Substitutions in a minibinder against a deaminase-reductase domain protein

A loop tyrosine, touched by both helices of the starting binder, marks the binding site on the target, a bacterial bifunctional deaminase-reductase C-terminal domain-containing protein. The binder is a 74-residue minibinder. All structures and binding changes here come from computational assessment of predicted interfaces, and none is measured.

Target sequence: MGKVQILAVLTMDGCQSSELCCKAYKELRLEDCGINKIRENALYHITPDYSISMLDEWRKSTTDICYLAEVTPEKADYINGLLRMRVVDEIILYTIPFIAGTGKRFFQSALPQGQWTLTSQKVYRNGVVRHIYKACV

Starting binder sequence: GESPAQRRLRLRREELREQAVTAAFRLYGFQQKRRHNHHHGRHSEAVDAAIAALQAAIQAINEARQELLREADQ

This is the structural model for those sequences.
Amino acid sequence: MGKVQILAVLTMDGCQSSELCCKAYKELRLEDCGINKIRENALYHITPDYSISMLDEWRKSTTDICYLAEVTPEKADYINGLLRMRVVDEIILYTIPFIAGTGKRFFQSALPQGQWTLTSQKVYRNGVVRHIYKACV
Amino acid sequence: GESPAQRRLRLRREELREQAVTAAFRLYGFQQKRRHNHHHGRHSEAVDAAIAALQAAIQAINEARQELLREADQ
């Protein structure tokens, strides 16, 4: 089957990195943490034009194809919808060493309760941590 | 800086992604048509062939794009 992936860059308190405007955040250089390779590896970059039922059918009817939904403020509701419908196979989570203190948290209420399997972890010298979680079905 | 050769590879990778997006929407359209035909007791060999061809095209585009990514890493 194909694989639906979420890519999220979140603060320690779960807020999208777009809520930050400080100089120290801009100096983290996420491109040195492998984030662009994740973006390039995915054949499809998912937008809300891709209905949830369309993605579910494509996931089941293709092999080794990655469908990437990158978390942005504009896509937050759509991507939480993918989680609620259990269409997401992996979460690629970059945790940055900041507390936002304010702003919208990415993970919304009423998400399906469940355990996820940690399949990969990498710690970078700048304090960024990348976790990859696979859905348990 | 990106070299002219690296730029050419990047542009080719983006062209392949555009082709893959087109193929995916076409595939979904034929899958909907097959589902509609089945609900009404109909079958079309042309629709089945189009679906198979589009699935194969998406796999080939992915393989070509992955090869360009491996080349760019060298």
């Amino acid at each position: 089957m194909g694989k639906v992936q979420i890519l999220a860059v979140l603060t320690m308190d779960g807020c999208q990195s777009s809520e930050l405007c400080c100089k120290a955040y801009k100096e983290l250089r996420l491109e040195d943490c492998g984030i662009n390779k994740i973006r390039e590896n995915a054949l499809y970059h998912i937008t809300p034009d891709y209905s949830i039922s369309m993605l579910d059918e494509w996931r089941k009817s293709t092999t080794d194809i990655c469908y990437l939904a990158e978390v942005t403020p504009e896509k937050a509701d759509y991507i939480n919808g993918l989680l609620r419908m259990r269409v997401v196979d992996e979460i690629i989570l970059y945790t940055i060493p900041f507390i936002a203190g304010t702003g919208k948290r990415f993970f919304q209420s009423a998400l399906p309760q469940g355990q996820w399997t940690l399949t990969s972890q990498k710690v970078y010298r700048n304090g960024v941590v990348r976790h990859i979680y696979k859905a348990c079905v | 800086g990106e070299s002219p050769a690296q730029r050419r590879l990047r542009l080719r990778r983006e062209e392949l992604r555009e082709q893959a997006v087109t193929a995916a929407f076409r595939l979904y359209g034929f899958q909907q048509k097959r589902r509609h035909n089945h609900h009404h007791g109909r079958h079309s060999e042309a629709v089945d062939a189009a679906i198979a061809a589009l699935q194969a095209a998406i796999q080939a585009i992915n393989e070509a794009r992955q090869e360009l990514l491996r080349e760019a890493d060298q």

The tyrosine is target Y44, and it follows L43 in the loop. The site also includes a helical stretch of the target bearing K37, E40 and N41, another bearing M54, E57 and W58, and a strand bearing I65. Each mutant is made from, and compared with, the best design so far, called the reference, which at first is the starting binder. Below, residues belong to the binder unless marked as the target's.

1. A20W and L27M both lie in helix 1. A20 rests against target L43 and Y44 and hydrogen-bonds to that tyrosine through its backbone, while L27 only grazes target W58 and S61. The predicted change in binding is a large decrease. The mutant cannot be placed reliably on the target, so its contacts are unknown. Tryptophan probably does not fit where alanine sits so close to the loop, although a contribution from L27M cannot be excluded. Neither substitution is kept.

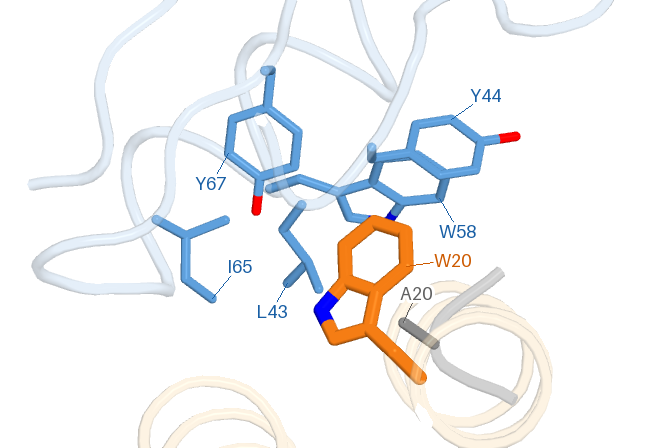
A20W beside target L43, Y44, W58, I65 and Y67, with the old side chain gray, the new one orange and target residues blue. Throughout, dashed lines are the polar contacts of just the one model drawn; a bond that most other predictions lack is treated as absent in the text.

2. I58H and Q59S change neighbors in helix 2. I58 lies against target Y44 and I65, and Q59 contacts target T63 and I65, hydrogen-bonding to the threonine's backbone. This mutant loses predicted affinity and is set aside. H58 forms a hydrogen bond to target Y44, but S59 has no lasting contact. R17 loses hydrogen bonds to target R39, A42 and H45, while R65 gains contacts with target A42 and L43. Reduced nonpolar cover over target I65 may explain the loss, which cannot be assigned to either substitution alone.

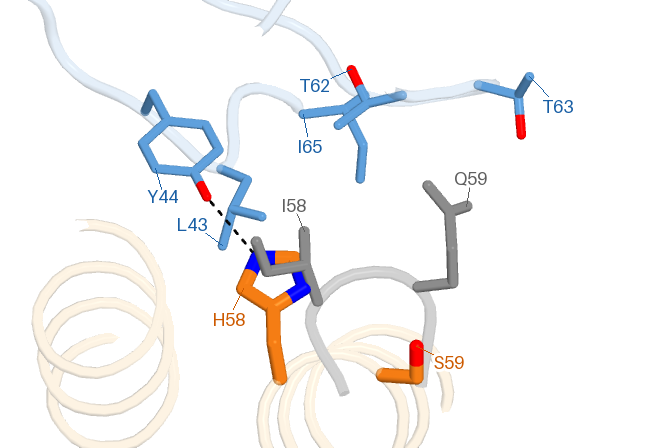
I58H and Q59S with target L43, Y44, T62, T63 and I65.

3. A5Y and A24G replace alanines in helix 1. A5 has no stable contact with the target, whereas A24 sits against target Y44 and W58, with a backbone hydrogen bond to the tryptophan. With both in place, predicted binding is stronger than for the reference. Y5 does not engage the target either, and G24 keeps only the hydrogen bond. Removing the methyl group might let the helix settle more comfortably against the aromatic rings, but the contacts neither explain the gain nor show which substitution supplies it. The double mutant becomes the reference.

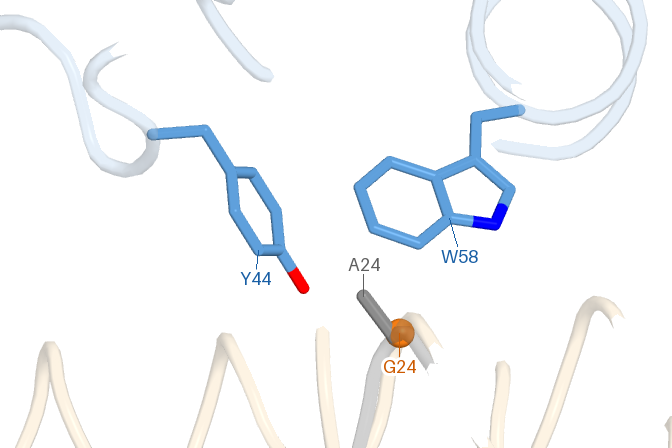
A24G with target Y44 and W58.

4. Q66L, in helix 2, replaces a glutamine that hydrogen-bonds to the backbone and side chain of target N41. Grafting it onto the reference leaves the modelled grip on the target about the same. L66 only brushes that asparagine. R65 exchanges its salt bridge with target E40 for contacts with target N41 and L43, and R17 loses its hydrogen bond to target H45. The glutamine's bonds may be worth little in competition with water, or the shift of R65 may compensate. The reference stands.

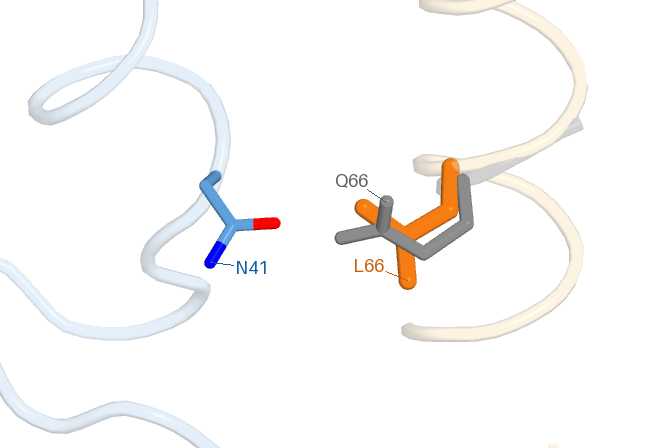
Q66L with target N41.

5. R35K alters a helix 1 arginine that forms a salt bridge with target E57. The substitution makes no appreciable difference to computed binding. K35 forms the same bridge, which suggests that either positively charged side chain serves here. R35 is retained.

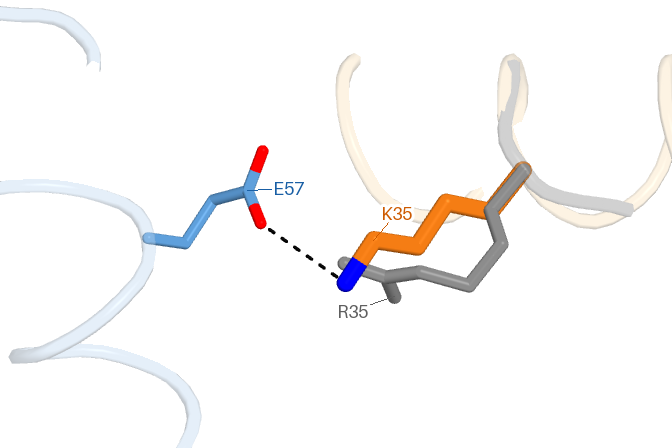
R35K with target E57.

6. L69A shortens a helix 2 leucine that leans on target E40. According to the prediction, it makes the binder worse at holding the target. A69 has no persistent contact, and R17 loses hydrogen bonds to target R39, L43 and H45, although R65 gains one to the backbone of target A42. A methyl group is probably too small to support this end of the interface. The substitution is dropped.

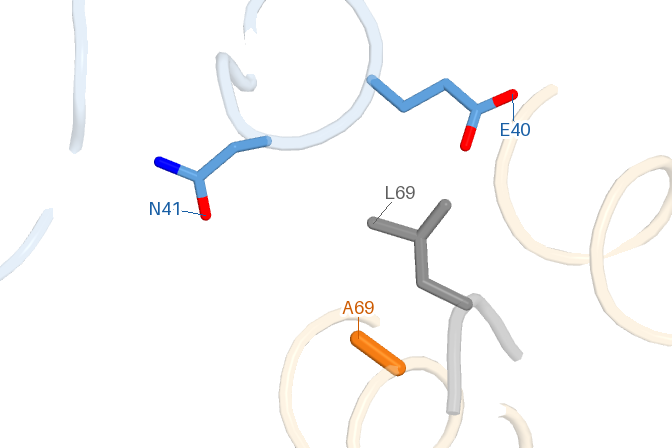
L69A with target E40 and N41.

7. L69I exchanges the same leucine, in contact with target E40, for its isomer. The predicted change in binding is essentially nil. I69 makes light contact with target E40 and N41. Together with the alanine result, this suggests that nonpolar bulk matters more here than exact branching. The reference keeps L69.

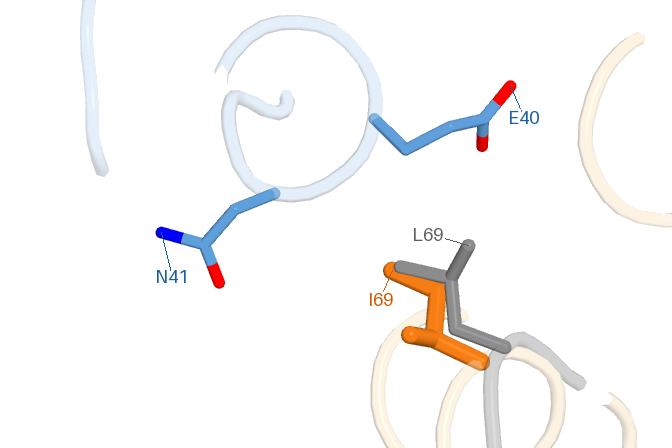
L69I with target E40 and N41.

8. D73Q, near the end of helix 2, removes the charge that pairs with target K37 in a salt bridge. The mutant roughly keeps its predicted affinity. Q73 only skims the lysine. An ion pair at the rim of an interface is often screened by water, which may be why losing this one costs so little. D73 stays.

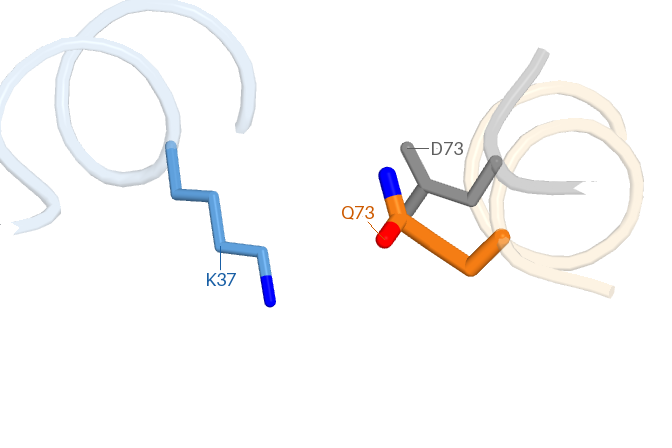
D73Q with target K37.

9. V21P replaces a helix 1 valine that rests on target Y44. With proline in place, binding is expected to be about the same as for the reference. P21 lightly touches target Y44 and Y50, and R17 loses hydrogen bonds to target L43 and H45. Proline usually strains a helix, and the contacts do not explain its tolerance here, though they suggest that the valine contributes little. It is not carried forward.

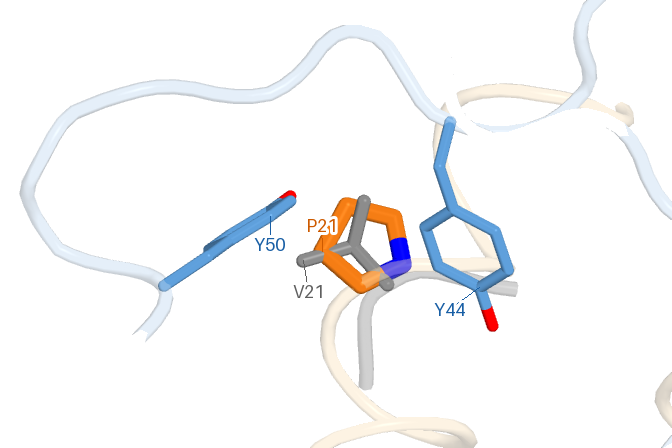
V21P with target Y44 and Y50.

10. R13N removes a helix 1 arginine that is salt-bridged to target E40. Introducing it into the reference loosens the predicted hold on the target. N13 makes no stable contact, R65 also loses its salt bridge with target E40, and R17 loses its hydrogen bond to the backbone of target L43. A plausible cause is that the glutamate remains at the interface without either arginine to offset its charge. The reference is unchanged.

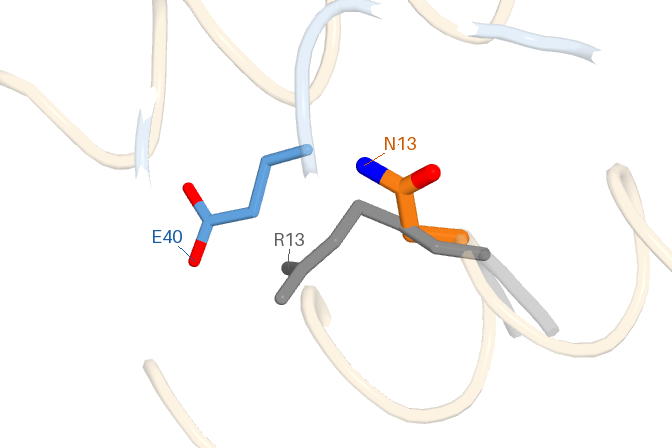
R13N with target E40.

11. Q31L changes a helix 1 glutamine that lies against target E57 and hydrogen-bonds to target S61. The substitution makes computed binding weaker. L31 does not stay in contact with the target, and the interface rearranges. F25 gains contact with target L55 and W58, and Q32 bonds to target E57, but R35 loses its salt bridge, Q59 its contact with target I65, and Q66 its bond to the side chain of target N41. The polar amide, which leucine lacks, probably helps to position helix 1. Q31 is kept.

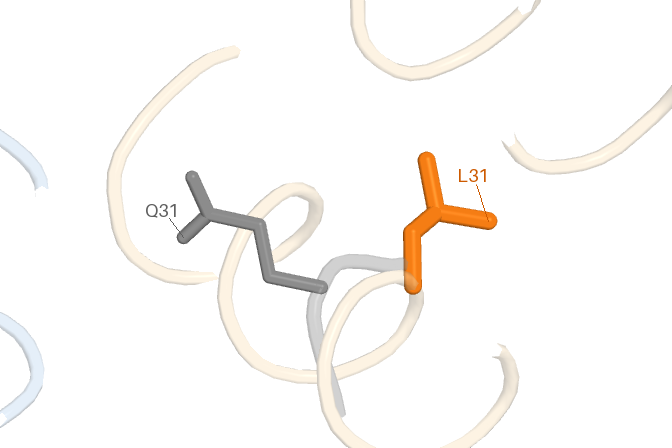
Q31L, with the old binder laid onto the new pose and no target residue near enough to draw.

12. R65F, in helix 2, replaces an arginine that holds target E40 by a salt bridge and a hydrogen bond to its backbone. The prediction is that it makes the binder better at holding the target. F65 lies across target N41, A42 and L43, and R17 and I61 also close on that leucine. R17 gains a hydrogen bond to the backbone of target E40 while losing those to target L43 and H45, and R13 loses its salt bridge. Burial of the loop's nonpolar surface appears to outweigh the lost polar contacts. This mutant becomes the reference.

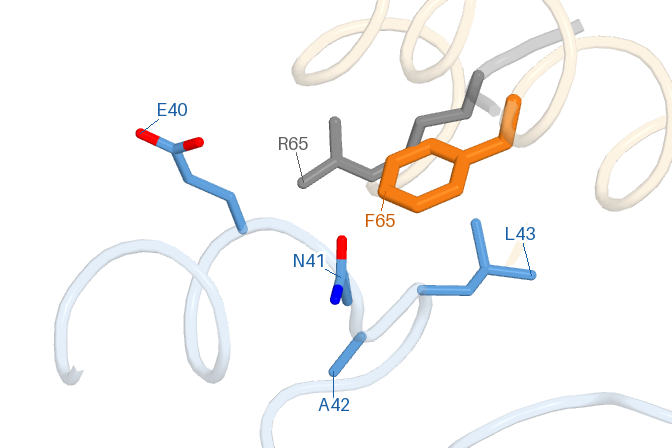
R65F with target E40, N41, A42 and L43.

13. L16K puts a charge at a helix 1 position where leucine only grazes target L43. The computed change in binding is negligible. K16 touches the same residue just as lightly, and I61 loses its contact with it. Position 16 seems too peripheral for this change of chemistry to matter, and the leucine is retained.

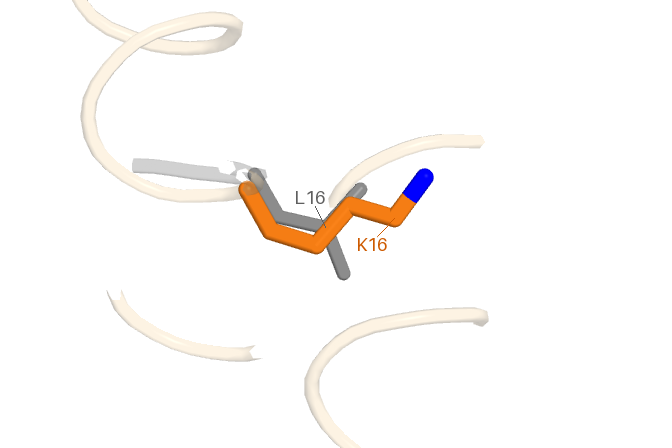
L16K, with no target residue near enough to draw.

14. V21D puts an acid in place of the valine resting on target Y44. The mutant is predicted to retain about the same affinity. D21 instead lies against target Y50 and hydrogen-bonds to it. As with proline, giving up the valine's contact appears to cost little, and any benefit from the new bond may be offset by stripping water from the carboxylate. The reference stands.

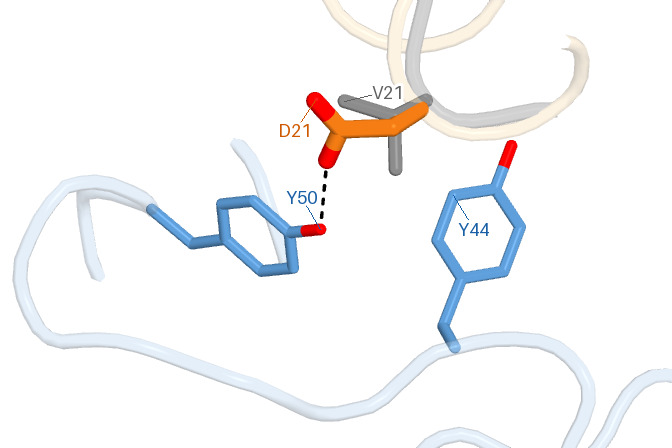
V21D with target Y44 and Y50.

15. Y28W enlarges a helix 1 aromatic residue that sits on target S53, M54 and E57. With tryptophan in place, modelled binding is stronger than for the reference. W28 contacts the same residues, Q31 gains a hydrogen bond to target W58, and R35 loses its salt bridge with target E57. The broader indole probably covers the methionine and the adjoining helix surface more fully. The substitution is carried forward in the new reference.

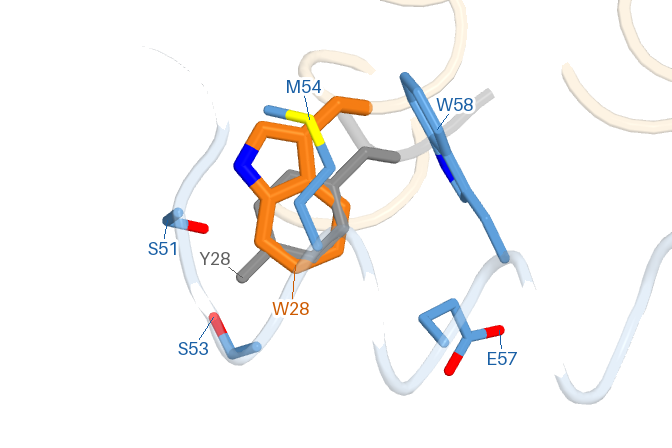
Y28W with target S51, S53, M54, E57 and W58.

16. V21R places a long, basic side chain where valine meets target Y44. Adding it to the reference leaves the predicted grip essentially unchanged. R21 makes only glancing contact with target Y44 and Y50, while R17 gains contact with target H45. The similar results for proline, aspartate and arginine imply that this position has room to spare and little chemical preference. V21 remains.

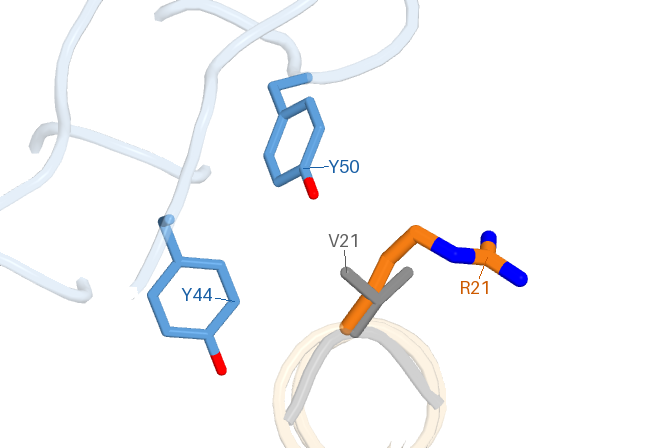
V21R with target Y44 and Y50.

17. F25V and N62Y alter helices 1 and 2, respectively. F25 nestles against target D49, Y50 and M54, while N62 contacts target L43 and I65 and hydrogen-bonds to the backbone of target D64. Together they make predicted binding weaker. V25 has no lasting contact. Y62 keeps the hydrogen bond and lies against target D64 and I65 but leaves target L43, and Q59 no longer rests against target T63. Loss of the phenylalanine ring is a plausible cause, but so is the added bulk at position 62, and the pair does not separate them. Neither is kept.

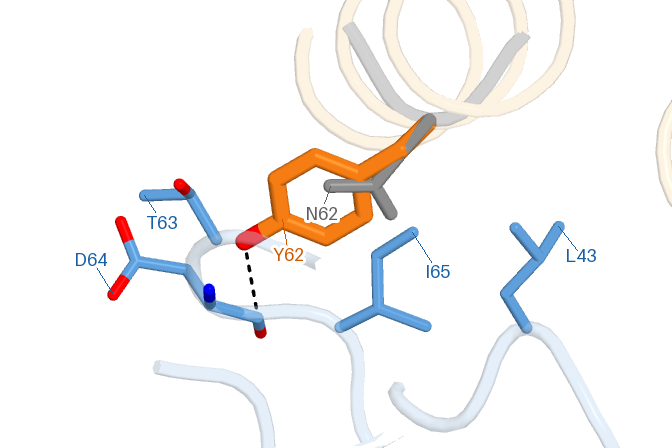
N62Y with target L43, T63, D64 and I65.

The best design overall is mutant 15, which carries A5Y, A24G, Y28W and R65F. Its interface is modelled with confidence, and its predicted binding is far stronger than that of the starting binder.

Final binder sequence: GESPYQRRLRLRREELREQAVTAGFRLWGFQQKRRHNHHHGRHSEAVDAAIAALQAAIQAINEAFQELLREADQ

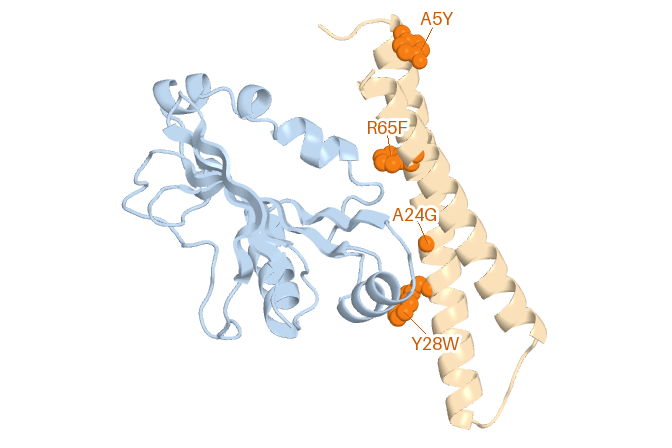
The whole final complex, with the target pale blue, the binder pale orange and side chains that differ from the start shown as orange spheres.

Against this target, the predictions favor aromatic cover at separate patches: phenylalanine at binder position 65 over target N41, A42 and L43, and tryptophan at 28 over target S53, M54 and E57. Where helix 1 passes target Y44 and W58, they favor small residues, A20 and G24, although that evidence comes from double mutants, as does the case for keeping F25, I58, Q59 and N62. Position 69 does better with leucine or isoleucine than with alanine. Polar contacts complete the best interface, with R17 bonding to the backbone of target R39, E40 and A42, Q31 to target W58, and Q59 and N62 to the backbone of target T63 and D64.

The predictions tolerate the substitutions tried at binder positions 16, 21, 35, 66 and 73. They disfavor leucine at 31, truncation at 69 and, probably, bulk at 20. They also disfavor asparagine in place of R13, at least while position 65 is arginine. Overall, they favor close packing supported by hydrogen bonds, even at the price of some salt bridges.